Client: The target is a Gfo/Idh/MocA family protein from Tetragenococcus koreensis.

Target sequence: MRNYQWGIIGTGDIAHQFVSQFKNNQSSISGVAARNFEKTKAFAQEYSIPSAYETVEELLDNPEIDMVYVAVPNNIHHYYITKSLQKGKHVLCGMCQIF

Starting nanobody, numbered sequentially along the chain: QVQLQESGGGLVQPGGSLRLSCAASGSIFGDHNMGWYRQPPGKQREWVATILSNGLKFYADSVKGRFAISRDNAKNTVYLQMNDLKPEDTAVYYCNALNITQLSWGQGTQVTVSS

Predicted structure:
Amino acid sequence: MRNYQWGIIGTGDIAHQFVSQFKNNQSSISGVAARNFEKTKAFAQEYSIPSAYETVEELLDNPEIDMVYVAVPNNIHHYYITKSLQKGKHVLCGMCQIF
Amino acid sequence: QVQLQESGGGLVQPGGSLRLSCAASGSIFGDHNMGWYRQPPGKQREWVATILSNGLKFYADSVKGRFAISRDNAKNTVYLQMNDLKPEDTAVYYCNALNITQLSWGQGTQVTVSS
Repeated sequence: MRNYQWGIIGTGDIAHQFVSQFKNNQSSISGVAARNFEKTKAFAQEYSIPSAYETVEELLDNPEIDMVYVAVPNNIHHYYITKSLQKGKHVLCGMCQIF
Repeated sequence: QVQLQESGGGLVQPGGSLRLSCAASGSIFGDHNMGWYRQPPGKQREWVATILSNGLKFYADSVKGRFAISRDNAKNTVYLQMNDLKPEDTAVYYCNALNITQLSWGQGTQVTVSS
């Protein structure tokens, strides 16, 4: 059984909280994507995440990513959760509120 | 560790209905997203539906309008109501549970849609 690889969508406070508290011997965080690529690169550097993707689509198209943490605002989280599930990823969401 | 057991599968005619259950044991449902997946004969497992810990629901395009996912946290159980079943819905159906620390799978229940 290979180590599960997490991708992160978003670089705001919820994404920071997820990475800072991430403790899982069966998983690693291997990539991050968000709309602002400069923030994405800075986030990856801060947490030593191997890959910063220019687009969320690039992250979701990577077959080595097993799981996605969706850390985007509620007004767009449904779109990214749906896309992630359609690409065969397992999904957690850090900002999931019903409006 | 969450342990999962599916039930409710069987043989049904096209147009019929089945309700699958996924009973969880072990730790709490409150932080788990629950999903249903299926593996058709000779094909890879595919996503069917997901219900988040907060109750938000998501469906694959092939089942929208026909399937409904729900959860009863008091009973630690997730359901998949399957209506208007078609031969292409024939598969082993699996549930899973995901939180930040683990992904758990059930053993599967067979659904066969045939005349």

Consultant: Every structure and binding effect discussed here is inferred by computation, not observed in an experiment.

Client: What does I100P do to the nanobody?

Consultant: It ranks worse than the starting design. Ile100, in CDR3, rests against the target's Phe18. Proline keeps the backbone hydrogen bond to the target's Asn24 but leans on Leu92 instead, so its compact ring may be a poorer reach for Phe18.

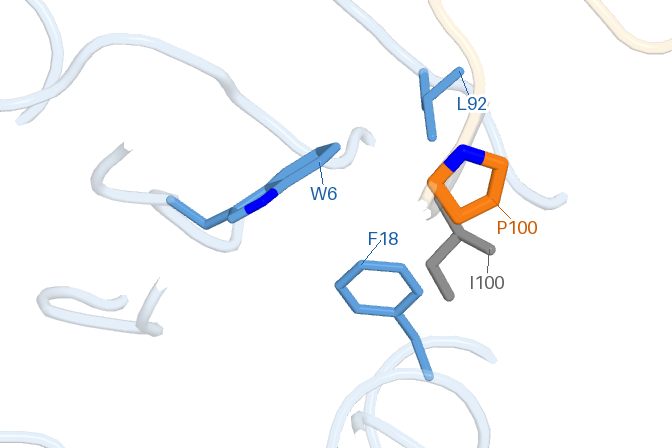
The I100P swap near target Trp6, Phe18 and Leu92, with the old side chain gray, the new one orange and target residues blue. Throughout, dashed lines are the polar contacts of just the one model drawn; some don't hold up in repeat predictions, and the text doesn't count them.

Client: What about Q102S+L103Q, also in CDR3?

Consultant: Computed binding goes down sharply. Position 102 goes from no stable contact to grazing the target's Asn24. Leu103 lies against the target's Tyr4, Met67 and His90, while glutamine hydrogen-bonds to Tyr4 and His90 and stays against Met67. Those bonds may not repay the cost of burying a polar amide, though either swap could be responsible.

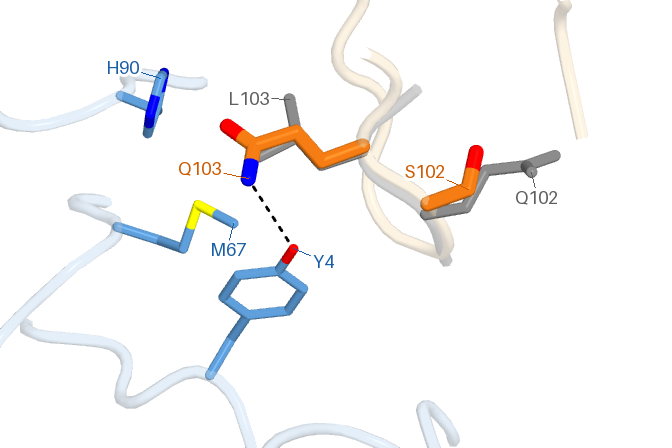
Q102S+L103Q, shown with target Tyr4, Met67 and His90.

Client: And F58Y+T101F?

Consultant: The ranking hardly moves, so the start remains the incumbent. In CDR2, Tyr58 keeps phenylalanine's contacts with the target's helical residues His78, Ile81 and Leu85, and adds a hydrogen bond to His78. Binder position 101 bonds to the target's Asn24 through its backbone either way, and the new ring finds no partner.

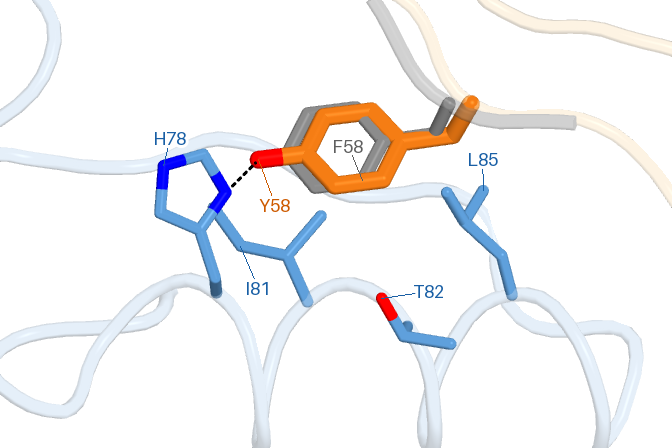
F58Y beside target His78, Ile81, Thr82 and Leu85.

Client: How does L103M fare?

Consultant: Computed binding is essentially unchanged. Methionine covers the same target residues as leucine: Tyr4, Met67 and His90. One sizeable hydrophobic side chain apparently substitutes for another here.

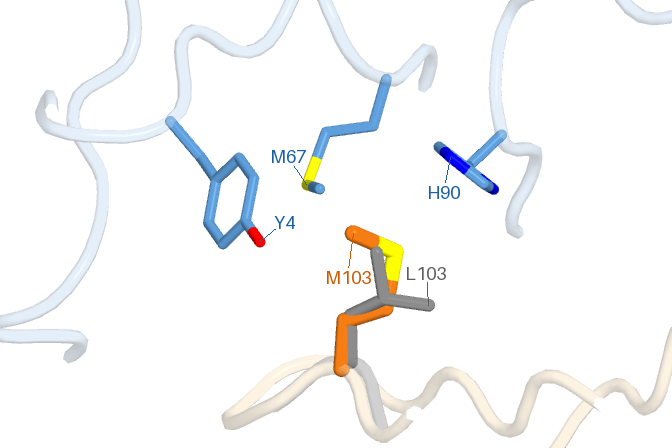
L103M with target Tyr4, Met67 and His90.

Client: What happens with N33R+F58L?

Consultant: This variant ranks far worse. In CDR1, Arg33 retains asparagine's hydrogen bond to the backbone of target Val91 and also reaches His90 and Leu92. Leu58 still meets the target's His78, Ile81 and Leu85. The contacts don't explain the drop, although a bulky, charged arginine or the missing aromatic ring could be costly.

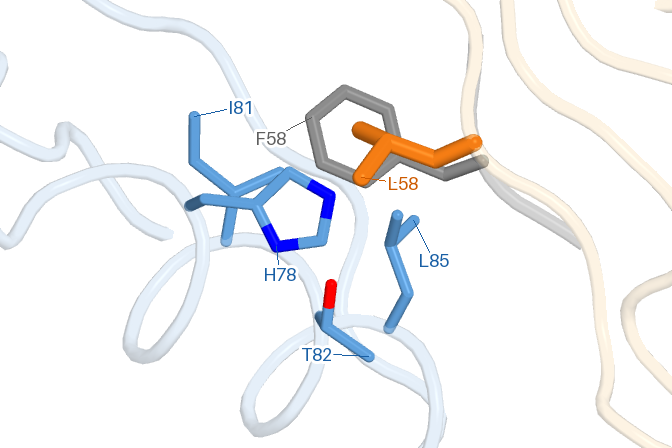
F58L against target His78, Ile81, Thr82 and Leu85.

Client: And N33T at that CDR1 position?

Consultant: Computed binding goes up, making this the new incumbent. Threonine preserves the hydrogen bond to the backbone of target Val91, and the binder's Leu98 gains contact with the target's Trp6. A compact hydrogen-bonding side chain plausibly lets the binder settle better against this strand.

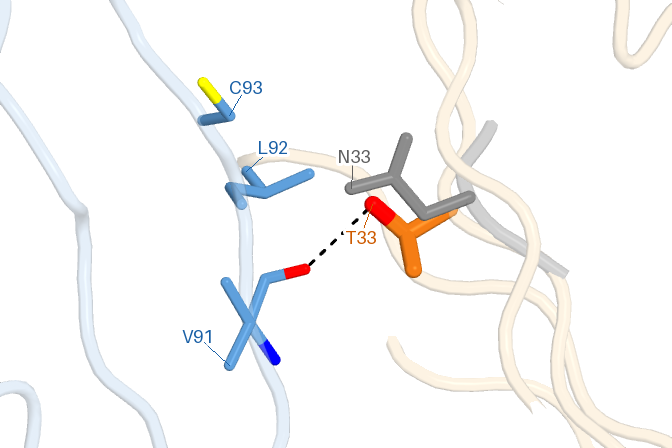
N33T next to target Val91, Leu92 and Cys93.

Client: What does S53A+L56E do in CDR2?

Consultant: It ranks better and becomes the incumbent, with Thr33 carried along. Leu56 only brushes the target's His77, whereas glutamate lies against it and forms a hydrogen bond, as suits a carboxylate beside a histidine. Ser53 skims the target's Cys96, and alanine skims both Cys96 and Gln97. The new bond is a tempting explanation, but the swaps come together, so neither can take sole credit.

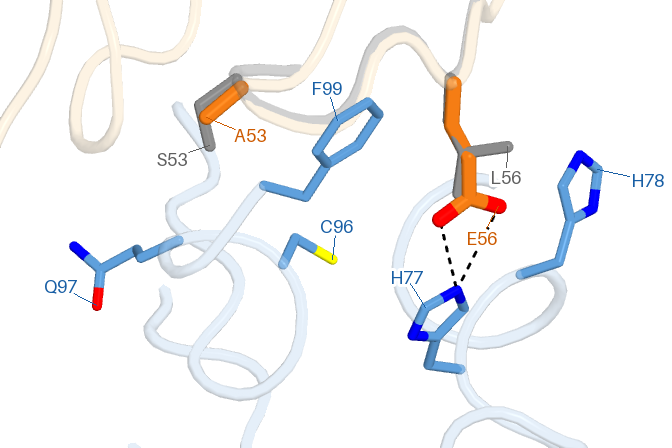
S53A+L56E with target His77, His78, Cys96, Gln97 and Phe99.

Client: How about N99S+L103F?

Consultant: It ties with the incumbent, which stays. Serine, like Asn99, sits at the fringe of the target's Trp6 and Leu92. Phe103 takes over leucine's contacts with the target's Tyr4, Met67 and His90, suggesting that this patch has room for an aromatic ring.

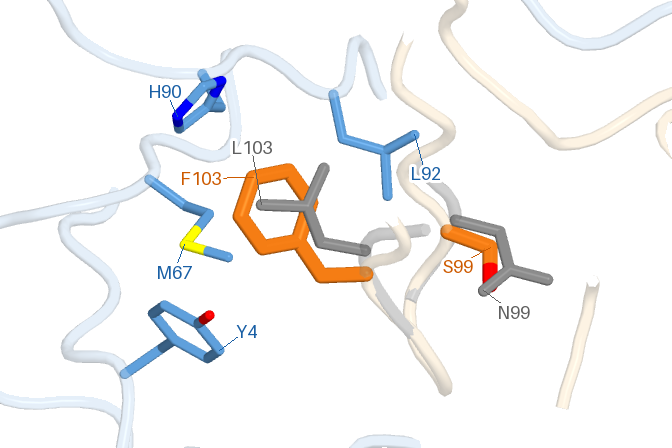
N99S+L103F with target Tyr4, Met67, His90 and Leu92.

Client: And D31I+F58Y?

Consultant: Computed binding goes down. In CDR1, Asp31 lightly touches the target's Leu92 and Gln97, while isoleucine has no lasting contact. Tyr58 keeps the target's His78, Ile81 and Leu85 but loses Thr82, which Phe58 reaches in the incumbent. The binder's His32 gains contacts with target Leu92 and Cys93, hinting at a loop shift that does not pay off.

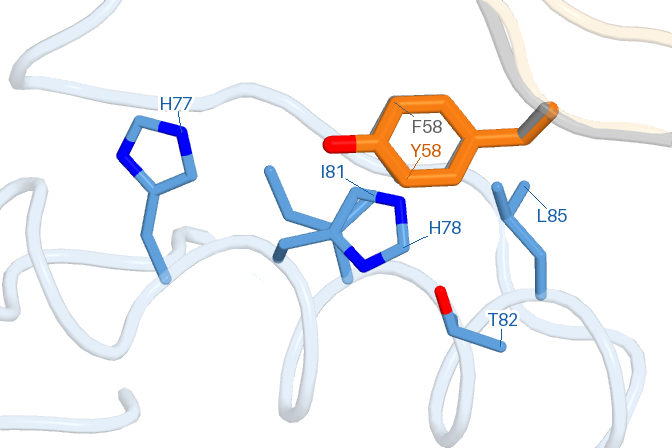
F58Y among target His77, His78, Ile81, Thr82 and Leu85.

Client: What if leucine and isoleucine trade places, as in I100L+L103I?

Consultant: That ranks worse. Leu100 keeps the target's Phe18 and adds Tyr69, Leu92 and a backbone hydrogen bond to Asn24. Ile103 meets the same target residues as leucine: Tyr4, Met67 and His90. The contacts give no reason for the loss, though the altered branching might strain CDR3.

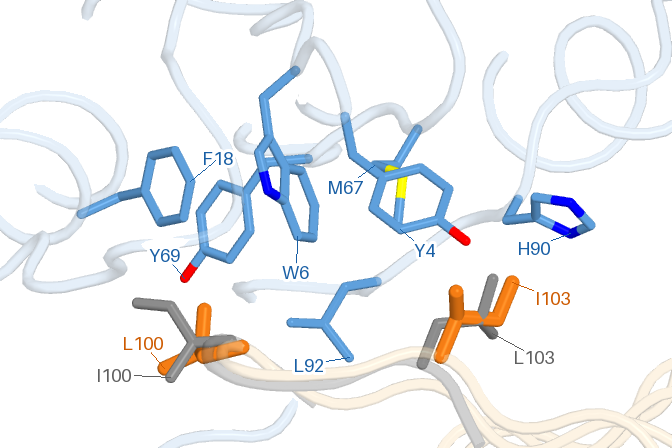
I100L+L103I with target Tyr4, Trp6, Phe18, Met67, Tyr69, His90 and Leu92.

Client: Where does T33R+L98T land?

Consultant: It ranks far worse than the incumbent. Arg33 hydrogen-bonds to the target's His90, giving up threonine's bond to the Val91 backbone. Leu98 nestles against the target's Trp6, His90 and Val91, but the smaller threonine only grazes Met67, His90 and Leu92. The binder's Leu103 also loses target Met67. Both swaps plausibly loosen the fit against these strands.

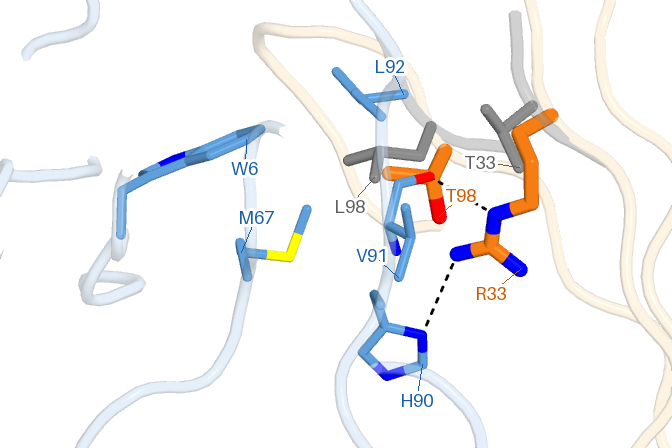
T33R+L98T with target Trp6, Met67, His90, Val91 and Leu92.

Client: What about F58Y+I100P?

Consultant: Computed binding stays about level. Tyr58 again lacks the contact with target Thr82. Pro100 exchanges the target's Phe18 for Leu92, and the backbones of binder residues 100 and 101 gain hydrogen bonds to target Asn24. Since I100P ranks worse in the starting design, its effect seems to depend on the rest of the binder.

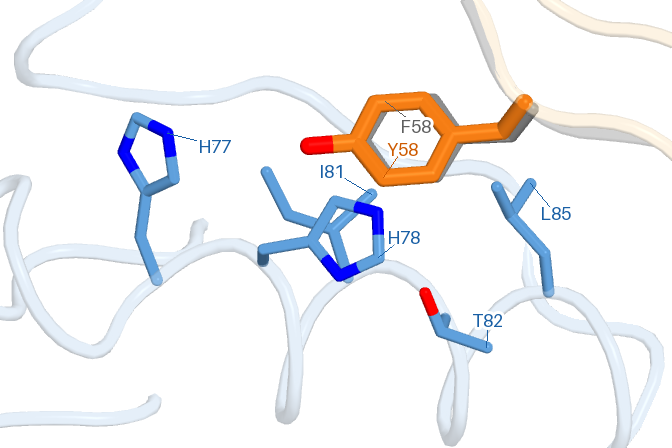
F58Y with target His77, His78, Ile81, Thr82 and Leu85.

Client: And L103S?

Consultant: There is a large fall in computed binding. Leucine spans the target's Tyr4, Met67 and His90, while serine scarcely reaches Met67. The binder's Thr101 gains a backbone bond to target Asn24, evidently too little to compensate. This lone swap supports the idea that position 103 needs hydrophobic bulk.

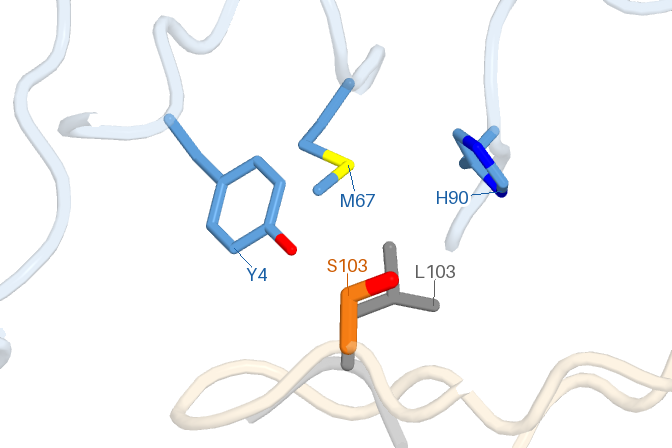
L103S facing target Tyr4, Met67 and His90.

Client: How does L52E+A53V compare?

Consultant: It ranks worse. Glu52 lies against the target's Cys96 as leucine does, and Val53 presses on Gln97 where alanine makes only glancing contact. However, the binder's Thr33 loses its bond to the backbone of target Val91. An unpartnered charge or the extra bulk may disturb the neighbouring loop.

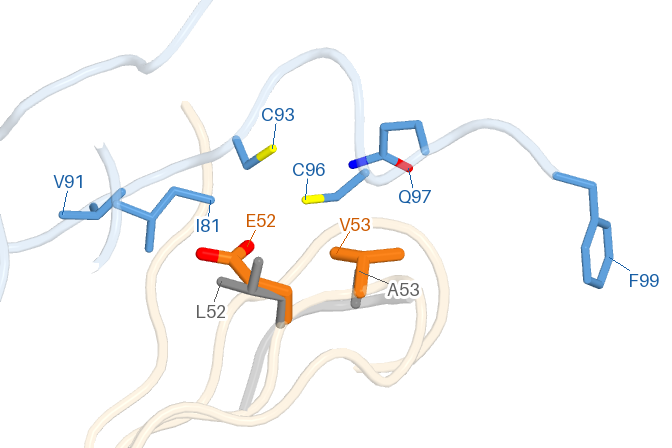
L52E+A53V with target Ile81, Val91, Cys93, Cys96, Gln97 and Phe99.

Client: What comes of T33R+N99L?

Consultant: Computed binding goes down steeply. Arg33 loses threonine's hydrogen bond and merely brushes the target's His90 and Val91, while Leu99 loses asparagine's light contacts with Trp6 and Leu92. CDR3 appears to rearrange: its Thr101 gains the target's Trp6, Phe22 and Asn24, but Leu98 leaves His90 and Val91, and Ile100 leaves Phe18. Arg33 is a recurring suspect, though always paired with another swap.

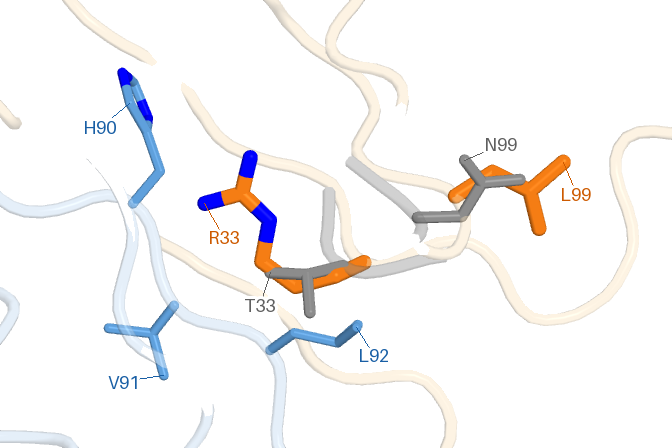
T33R+N99L near target His90, Val91 and Leu92.

Client: And G30D+N99F?

Consultant: This one ranks far worse. Gly30, in CDR1, skirts the target's Gln97 and Ile98, and Asn99 skirts Trp6 and Leu92. Neither replacement holds a stable contact. Such faint contacts hardly explain so large a loss, but glycine's flexibility or a small residue at 99 may matter for loop shape.

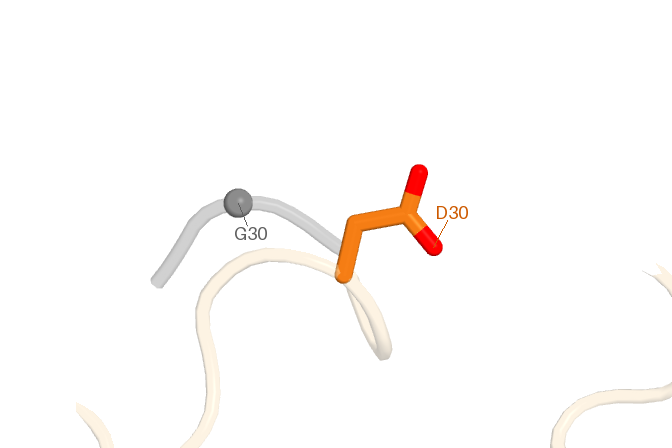
G30D, with the old binder laid onto the new pose and no target residue close enough to draw.

Client: What does T101Q change?

Consultant: The ranking is about the same. Thr101 has no persistent target contact in the incumbent, and Gln101 bonds to the target's Asn24 only through its backbone. The side chain here seems to matter little.

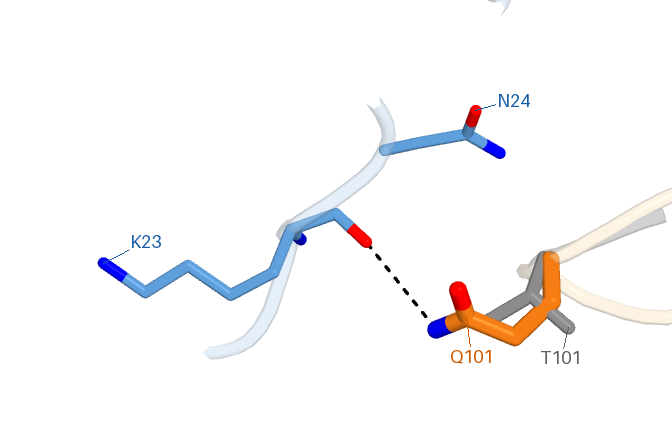
T101Q near target Lys23 and Asn24.

Client: And F58Y by itself?

Consultant: Computed binding holds steady, and the incumbent stays. Tyrosine keeps the target's His78, Ile81 and Leu85 and loses Thr82, while the binder's Thr33 moves against target Val91. Either ring appears to suit this helix, which points to D31I as the likelier cause of the loss in D31I+F58Y.

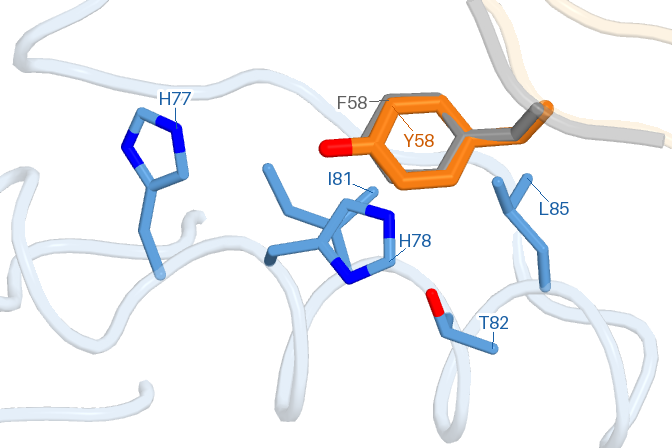
F58Y alongside target His77, His78, Ile81, Thr82 and Leu85.

Client: Which design is best overall?

Consultant: The incumbent carrying N33T+S53A+L56E. It ranks far better than the start, and its interface is predicted with confidence.

Its sequence is: QVQLQESGGGLVQPGGSLRLSCAASGSIFGDHTMGWYRQPPGKQREWVATILANGEKFYADSVKGRFAISRDNAKNTVYLQMNDLKPEDTAVYYCNALNITQLSWGQGTQVTVSS

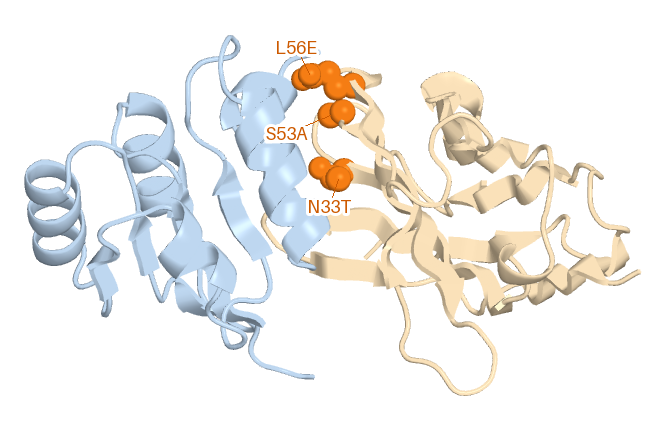
The whole final complex, with the target pale blue, the binder pale orange and side chains that differ from the start as orange spheres.

Client: So what does this target want from a binder?

Consultant: The predictions favor hydrophobic cover for its strands. Binder position 103 needs a sizeable nonpolar side chain over target Tyr4, Met67 and His90, with leucine, methionine and phenylalanine all accommodated. Leu98 covers target Trp6, His90 and Val91, and Ile100 reaches Phe18. At binder position 33, a compact threonine bonding to the target's Val91 backbone is favored.

On the helical side, they favor phenylalanine or tyrosine at 58 against target His78, Ile81 and Leu85, and Glu56, accompanied by Ala53, bonding to target His77. The binder's Leu52 and Asn54 meet target Cys96, its Trp47 and Thr50 meet Leu85, and its Tyr37 and Trp105 meet His90. Of these six, only Leu52 is ever swapped.

The clearest things to avoid are a small polar residue at 103 and, probably, isoleucine at 31. Paired swaps also warn, less certainly, against arginine at 33, glutamine at 103, threonine at 98, glutamate at 52, bulky hydrophobic residues at 99 and replacing Gly30. Extra contacts alone do not reliably raise computed binding.